Interviewer: What is the starting design, and how does it sit on its target, a VOC family protein from Actinomycetota?

Target: MASFPALTHVAVTVSDLTASIEWYTRVFGAPPVLDEDEESGSYHHAVFALGGGTMFGLHAHTGAAPSGTFDERQVGLDHIAFGCTAAELEQWRSRLDELDIAHGGIKAAAYGSGLSFRDPDNIALEFFAPPG

Starting minibinder: GLEIRRRVEGQSPEEAIAEAARLLGASPAKIARYVQGLVRVIEQEGVDEFIFRNAFDYMMGPSIERNQPSAEAVEAAFQVMYALAVRLYREQQ

Modelled complex:
């Protein structure tokens, strides 16, 4: 029996789709592969392809007020982490600085190092590098 | 799957798009845009059927939910769009 399958996509609901598309395009370094207004559907989505073929979606739902602020202390999603090497982590810190995106600096621990930051809706994001 | 992919190589892009549109119950214009998105996935990640299927499933999900095509129609559409996207990518090289 094969191991449990890998995560293939994540979607987040955003309050201002245009602003979030611009923000994530800058962070991901590539435009969305699809930016489609589902006027007859219940939401609009922008889809980004990440390394290894994982898809990251931004959804704006029609008919619902964009309300609430992301709070990792609420039951649900705590954060999303993107894996990299320790050398890449330093490059991402420099990149966040270039983009004028606030971050928590690189925090090292025995299990690896993390670089935390927030998207426009305060969604908790992290670059993470295992030890070595 | 191989028979569909070989047939698509002999079709115009418009014919392949129209076939996928009929199979999914979607407009040809939407299918054309989605094929372009899938070509961009190939440009970024390379030709890989698993990666392509992840992108196809996520991007086409709302159309499939709305239009309720049969599972057989969805699989046929996947094969058509994969063959077309790979062909278009290679023609750009």
């Amino acid at each position: 029996m094969a191991s449990f399958p890998a995560l293939t996509h994540v979607a987040v609901t955003v309050s201002d789709l245009t602003a979030s598309i611009e923000w994530y395009t800058r962070v991901f370094g590539a435009p969305p592969v699809l930016d489609e207004d589902e006027e007859s559907g219940s939401y609009h989505h922008a889809v980004f392809a990440l390394g290894g073929g994982t898809m990251f979606g931004l959804h704006a739902h029609t008919g619902a007020a964009p309300s609430g602020t992301f709070d990792e202390r609420q039951v649900g999603l705590d954060h999303i982490a993107f894996g990299c090497t320790a050398a890449e982590l330093e490059q991402w810190r420099s990149r966040l600085d270039e983009l004028d995106i606030a971050h928590g600096g690189i925090k090292a621990a025995a299990y690896g190092s993390g670089l935390s930051f927030r998207d426009p809706d305060n969604i908790a994001l992290e670059f993470f590098a295992p030890p070595g | 799957g191989l028979e569909i992919r070989r047939r698509v190589e002999g079709q115009s892009p418009e014919e392949a798009i129209a076939e996928a549109a009929r199979l999914l119950g979607a407009s040809p214009a939407k299918i054309a845009r989605y094929v372009q998105g899938l070509v961009r996935v190939i440009e970024q990640e390379g030709v890989d059927e698993f990666i392509f299927r992840n992108a196809f499933d996520y991007m086409m999900g709302p159309s499939i939910e709305r239009n309720q095509p049969s599972a057989e129609a969805v699989e046929a559409a996947f094969q058509v769009m994969y063959a077309l996207a790979v062909r278009l990518y290679r023609e750009q090289q």

Designer: The binder's third and fourth helices lie across the target's strands and neighboring loops. Binder Tyr34, Val41, Tyr58 and Met59 cover a largely nonpolar patch that includes target Val33, Leu34, Val47 and Met55, while binder Arg33 forms a salt bridge with target Glu36. All structures here are models, and the binding outcomes are predicted from them rather than measured.

Interviewer: What does Y58F do in helix 4?

Designer: It is predicted to be damaging. Binder Tyr58 rests against target His9, Val47, Met55 and Gly57 and hydrogen-bonds to His59. Phenylalanine lacks the hydroxyl for that bond, which may matter, but the mutant cannot be placed reliably enough to tell.

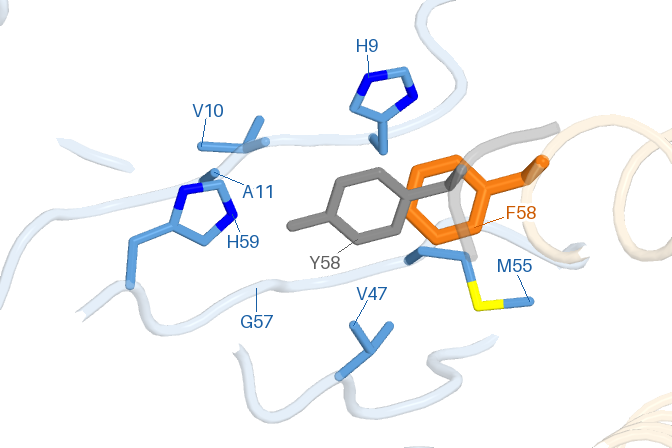
Y58F near target His9, Val47, Met55 and His59, with the old side chain gray, the new one orange and target residues blue. Each close-up shows one of several predicted models, with close polar atoms joined by dashes; the text follows the consensus of the predictions, so the two can differ.

Interviewer: What about G37A in helix 3?

Designer: Computed binding goes up, making this the parent sequence. Glycine only grazes target Val33, whereas alanine meets target Leu34. The methyl group probably fills a small gap and steadies the helix, although binder Val41 loses touch with target Met55.

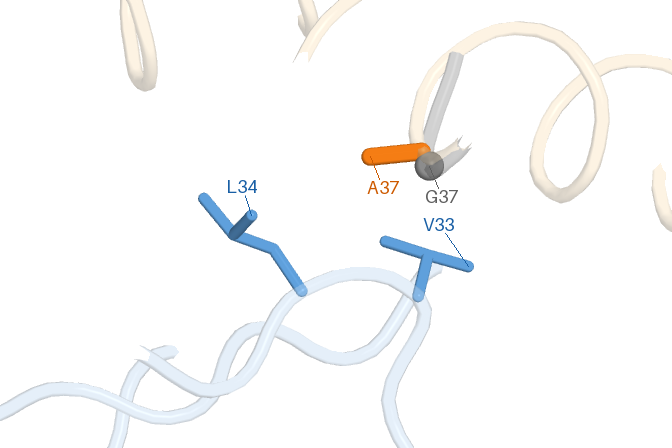
G37A beside target Val33 and Leu34.

Interviewer: And Y34S+E45R, in the same helix?

Designer: The calculation favors the pair, and both are kept. Serine gives up the tyrosine's contacts with target Leu34 and Glu36. Arg45 trades the glutamate's backbone hydrogen bond at target Gly52 for one at Ala49, and lies along Ala49 and Leu50. Binder Lys30 gains a salt bridge to target Glu36, Ser27 bonds to target Glu39, and Gln44 switches from target Ala49 to Pro31. Neither mutation can take the credit alone.

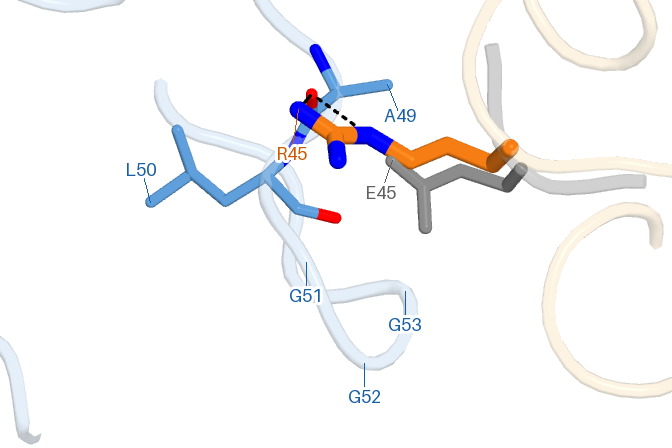
E45R beside target Ala49 through Gly53.

Interviewer: How does A76R fare in helix 5?

Designer: It is predicted to be harmless but no help, so the parent sequence stays. Neither side chain makes lasting contact with the target.

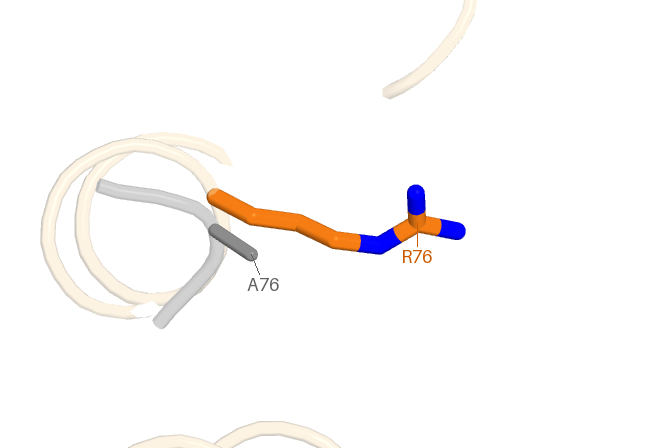
A76R, with no target residue close enough to draw.

Interviewer: What happens with K30Q+N54S+E75R?

Designer: Predicted binding is weaker. Neutral Gln30 loses the salt bridge to target Glu36. Ser54 hydrogen-bonds to the backbone of target Thr8 and Gly53, but gives up asparagine's snug fit against Thr8 and Met55. Position 75 stays clear of the target, and bonds to target Glu39 are reshuffled. The lost charge pair or packing could each be responsible.

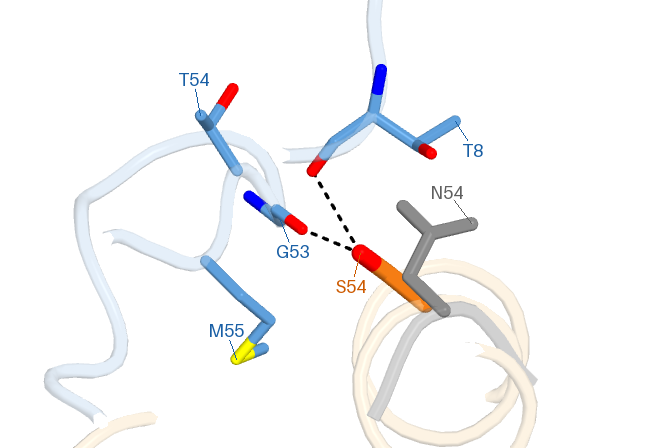
N54S near target Thr8, Gly53 and Met55.

Interviewer: And F50R+M59F+P62R, all in helix 4?

Designer: That combination is predicted to be advantageous and becomes the parent sequence. Arg50 hydrogen-bonds to the backbone of target Gly52, which phenylalanine only brushed. Phe59 spans target Val33, Leu34 and Val47, where methionine reached just Leu34. Arg62, like the proline, leans on target Glu38. A broad ring plausibly suits the nonpolar patch and a positive charge the acidic loop, but their shares are unresolved.

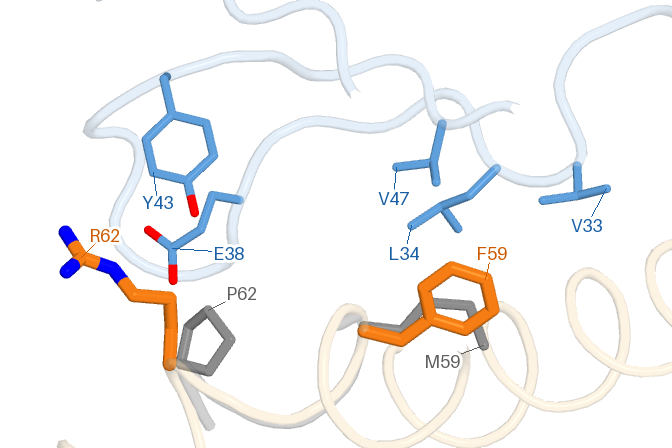
M59F and P62R near target Val33, Leu34, Glu38 and Val47.

Interviewer: What about A26V, in a binder loop?

Designer: Computed binding is essentially unchanged, and alanine stays. Valine reaches target Glu39, which alanine does not, but a nonpolar group probably gains little beside a carboxylate.

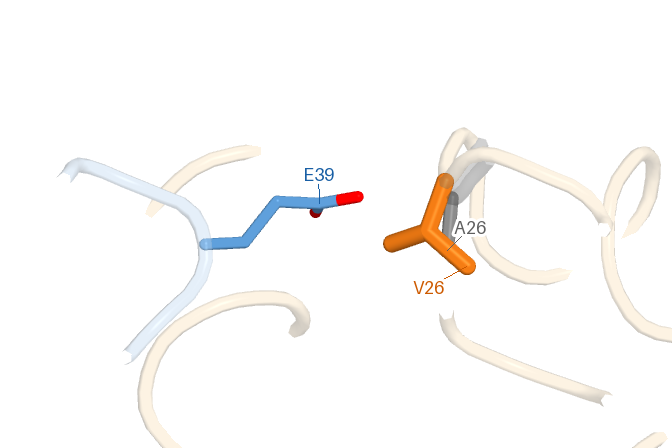
A26V beside target Glu39.

Interviewer: How does R66L come out in helix 4?

Designer: It is predicted to be tolerated, though it is not carried forward. Arginine's salt bridges to target Glu38 and Glu39 give way to a leucine contact with Ser40. Binder Arg62 now pairs with target Glu38, perhaps compensating.

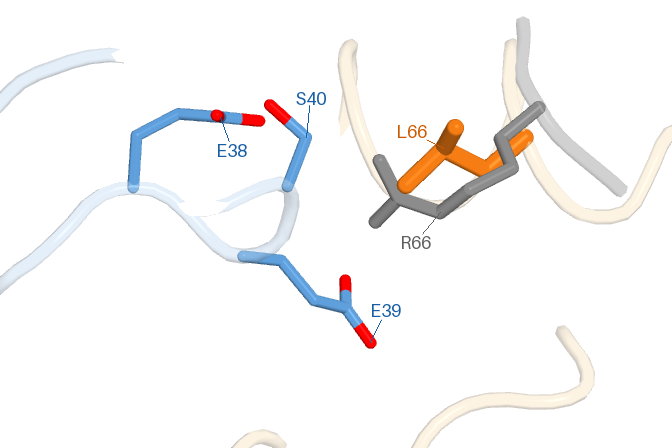
R66L beside target Glu38, Glu39 and Ser40.

Interviewer: And Y58Q?

Designer: The calculation disfavors it. Glutamine still touches target His9, Val47 and Met55 and hydrogen-bonds to His9, but loses Gly57 and the bond to His59. Taken with Y58F, this suggests the site wants both a ring and a polar tip.

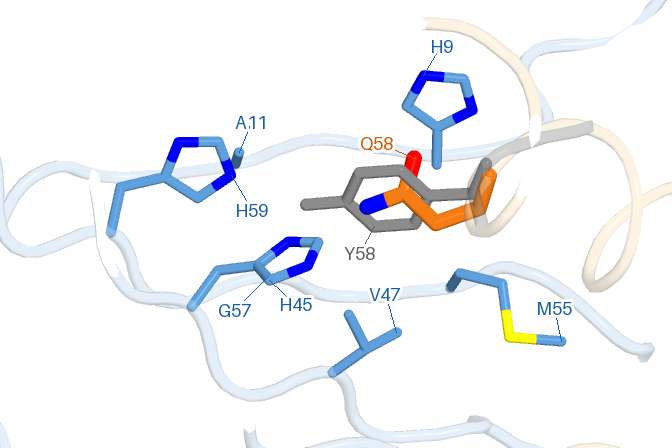
Y58Q near target His9, Val47, Met55, Gly57 and His59.

Interviewer: What does the loop mutation S27T do?

Designer: Predicted binding holds steady, and serine remains. Threonine drops the hydrogen bond to target Glu39, so that bond seems dispensable.

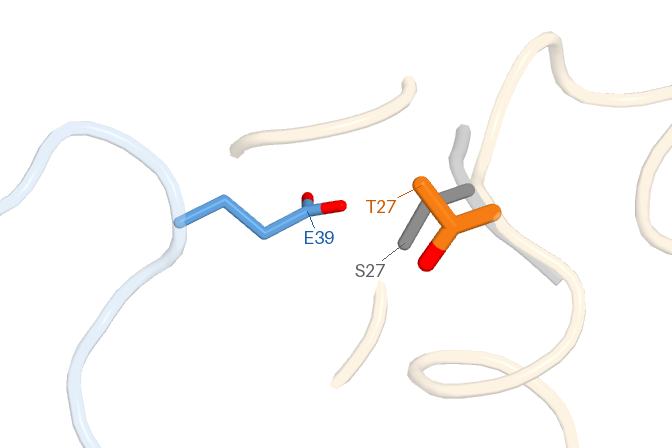
S27T beside target Glu39.

Interviewer: And F52V in helix 4?

Designer: It is predicted to be helpful and joins the parent sequence. Neither residue makes lasting contact with the target, so the contacts offer no explanation. An effect on the binder's own helix packing is possible.

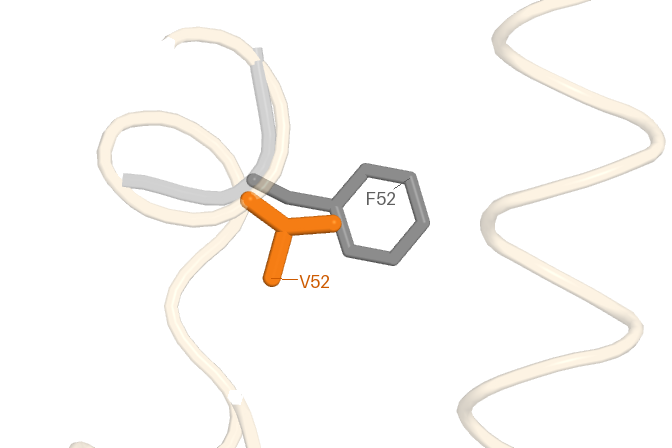
F52V, with no target residue close enough to draw.

Interviewer: What about V41I in helix 3?

Designer: Computed binding goes down sharply. Isoleucine keeps valine's contact with target Val33 and adds Met55, but binder Arg45 no longer fits against target Ala49 and Gly51, and binder Tyr58 leaves target Gly57. The extra carbon may wedge a tight interface apart.

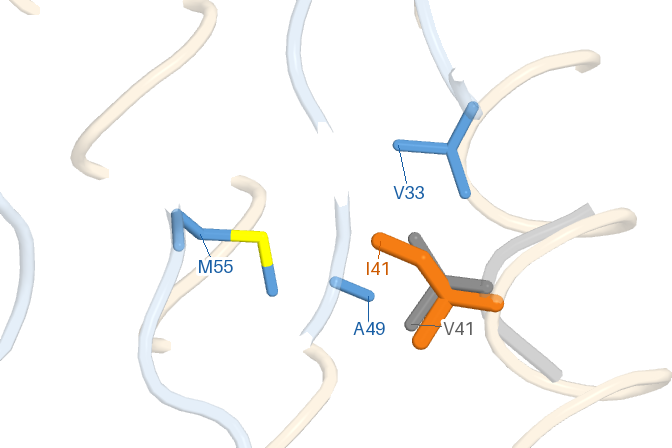
V41I among target Val33, Ala49 and Met55.

Interviewer: What comes of V52F+F59M+R62P?

Designer: Restoring those three starting residues is predicted to be harmful. Met59 retains target Leu34 but loses Val33 and Val47, Pro62 hardly reaches target Glu38, and position 52 remains off the interface. Reduced coverage may contribute, though the mutant also undoes the favored F52V.

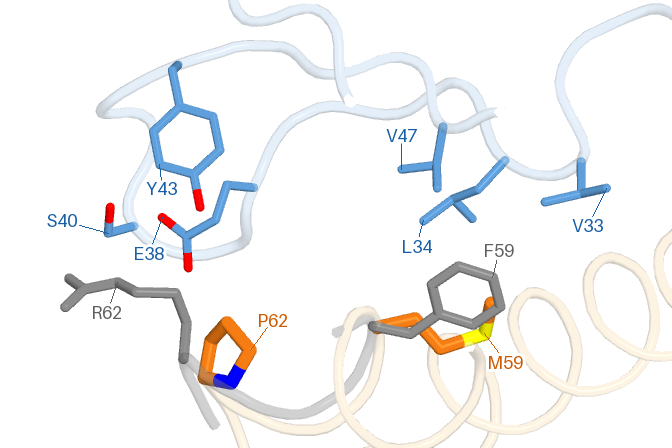
F59M and R62P near target Val33, Leu34, Glu38 and Val47.

Interviewer: And F59Y+R62K?

Designer: The pair is disfavored by the calculation. Tyr59 keeps target Leu34 and Val47 but loses Val33, while Lys62 lies against target Glu38 as arginine does. A hydroxyl may sit poorly on the nonpolar patch, although lysine cannot be ruled out as the cause.

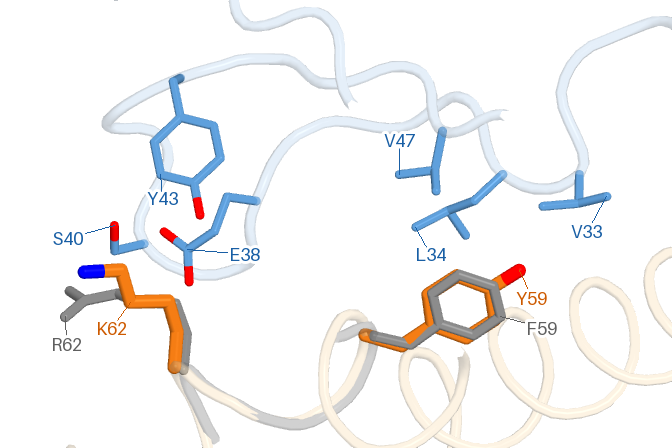
F59Y and R62K near target Val33, Leu34, Glu38 and Val47.

Interviewer: How does R45V fare?

Designer: Predicted binding weakens. Valine only skims target Ala49 and Leu50, losing the Gly51 contact and the backbone bond to Ala49. Binder Arg50 also loses its bond to target Gly52. Position 45 seems to need reach and a hydrogen-bond donor.

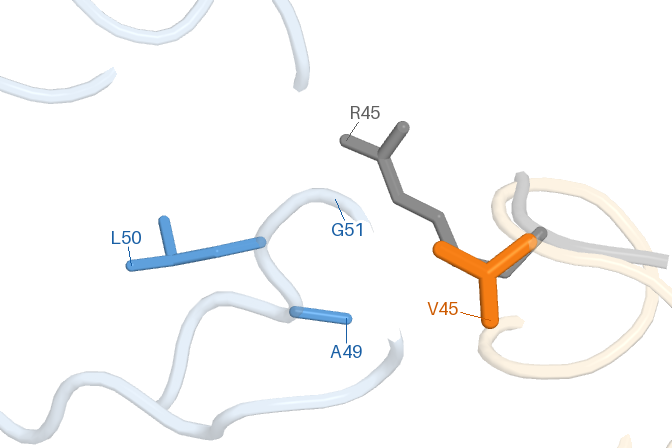
R45V beside target Ala49, Leu50 and Gly51.

Interviewer: What about P28E+V52F+F59M?

Designer: It is predicted to be severely damaging. Met59 again gives up target Val33 and Val47, while positions 28 and 52 have no lasting target contacts before or after. The contacts do not explain why the drop is so large. Replacing proline at the start of helix 3 might alter the binder's shape.

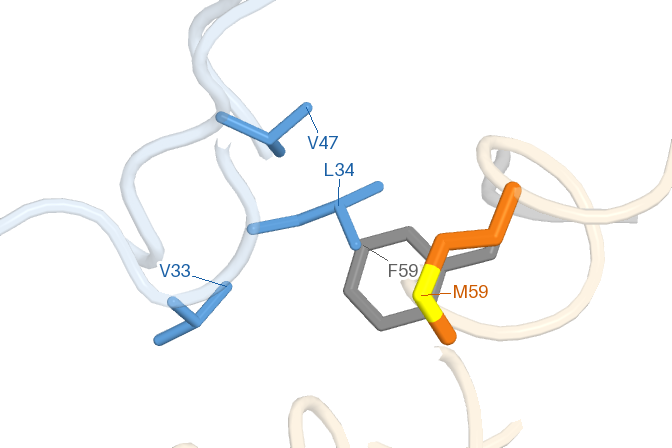
F59M near target Val33, Leu34 and Val47.

Interviewer: And R45K+R62N?

Designer: Together they are predicted to be tolerated, without gain, so the parent sequence stands. Lys45 preserves the backbone bond to target Ala49 and the contacts with Ala49 and Leu50, though not Gly51. Asn62 stays against target Glu38 and adds hydrogen bonds to it and Tyr43. A positive charge at 62 therefore seems optional.

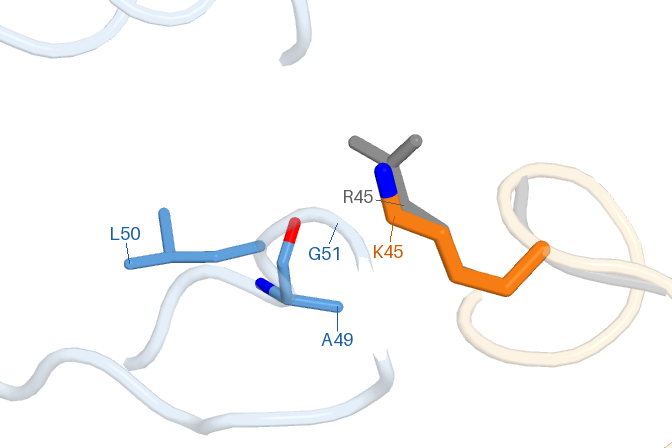
R45K beside target Ala49, Leu50 and Gly51.

Interviewer: Which design comes out best overall?

Designer: The one carrying Y34S+G37A+E45R+F50R+F52V+M59F+P62R. Its predicted binding is far stronger than the starting design's, and its interface is modeled with confidence.

Final sequence: GLEIRRRVEGQSPEEAIAEAARLLGASPAKIARSVQALVRVIEQRGVDERIVRNAFDYFMGRSIERNQPSAEAVEAAFQVMYALAVRLYREQQ

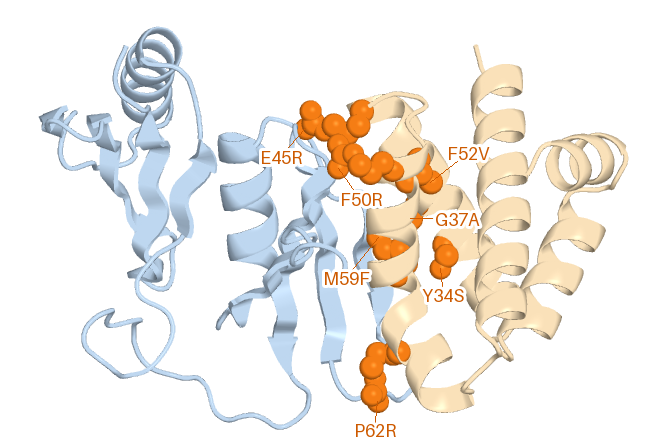
The final complex, with the target pale blue, the binder pale orange and side chains that differ from the start as orange spheres.

Interviewer: So what does this target want from a binder?

Designer: The predictions favor a closely fitted center: Tyr58 reaching target His59, Phe59 covering target Val33, Leu34 and Val47, and compact Ala37 and Val41 alongside. At the edge, they favor a long donor at binder position 45, arginine or probably lysine, for the target's Ala49 backbone. Valine beats phenylalanine at 52 for reasons the contacts leave open. Binder Arg50 and Asn54 bond to the target's Gly52 and Gly53 backbone, and Lys30 and Arg33 pair with target Glu36, though none is tested alone. Binder positions 26, 27, 62 and 66, facing the target's acidic loop, allow some variation. The calculations argue against extra bulk at 41, a short nonpolar residue at 45, and removing either the ring or the hydroxyl at 58.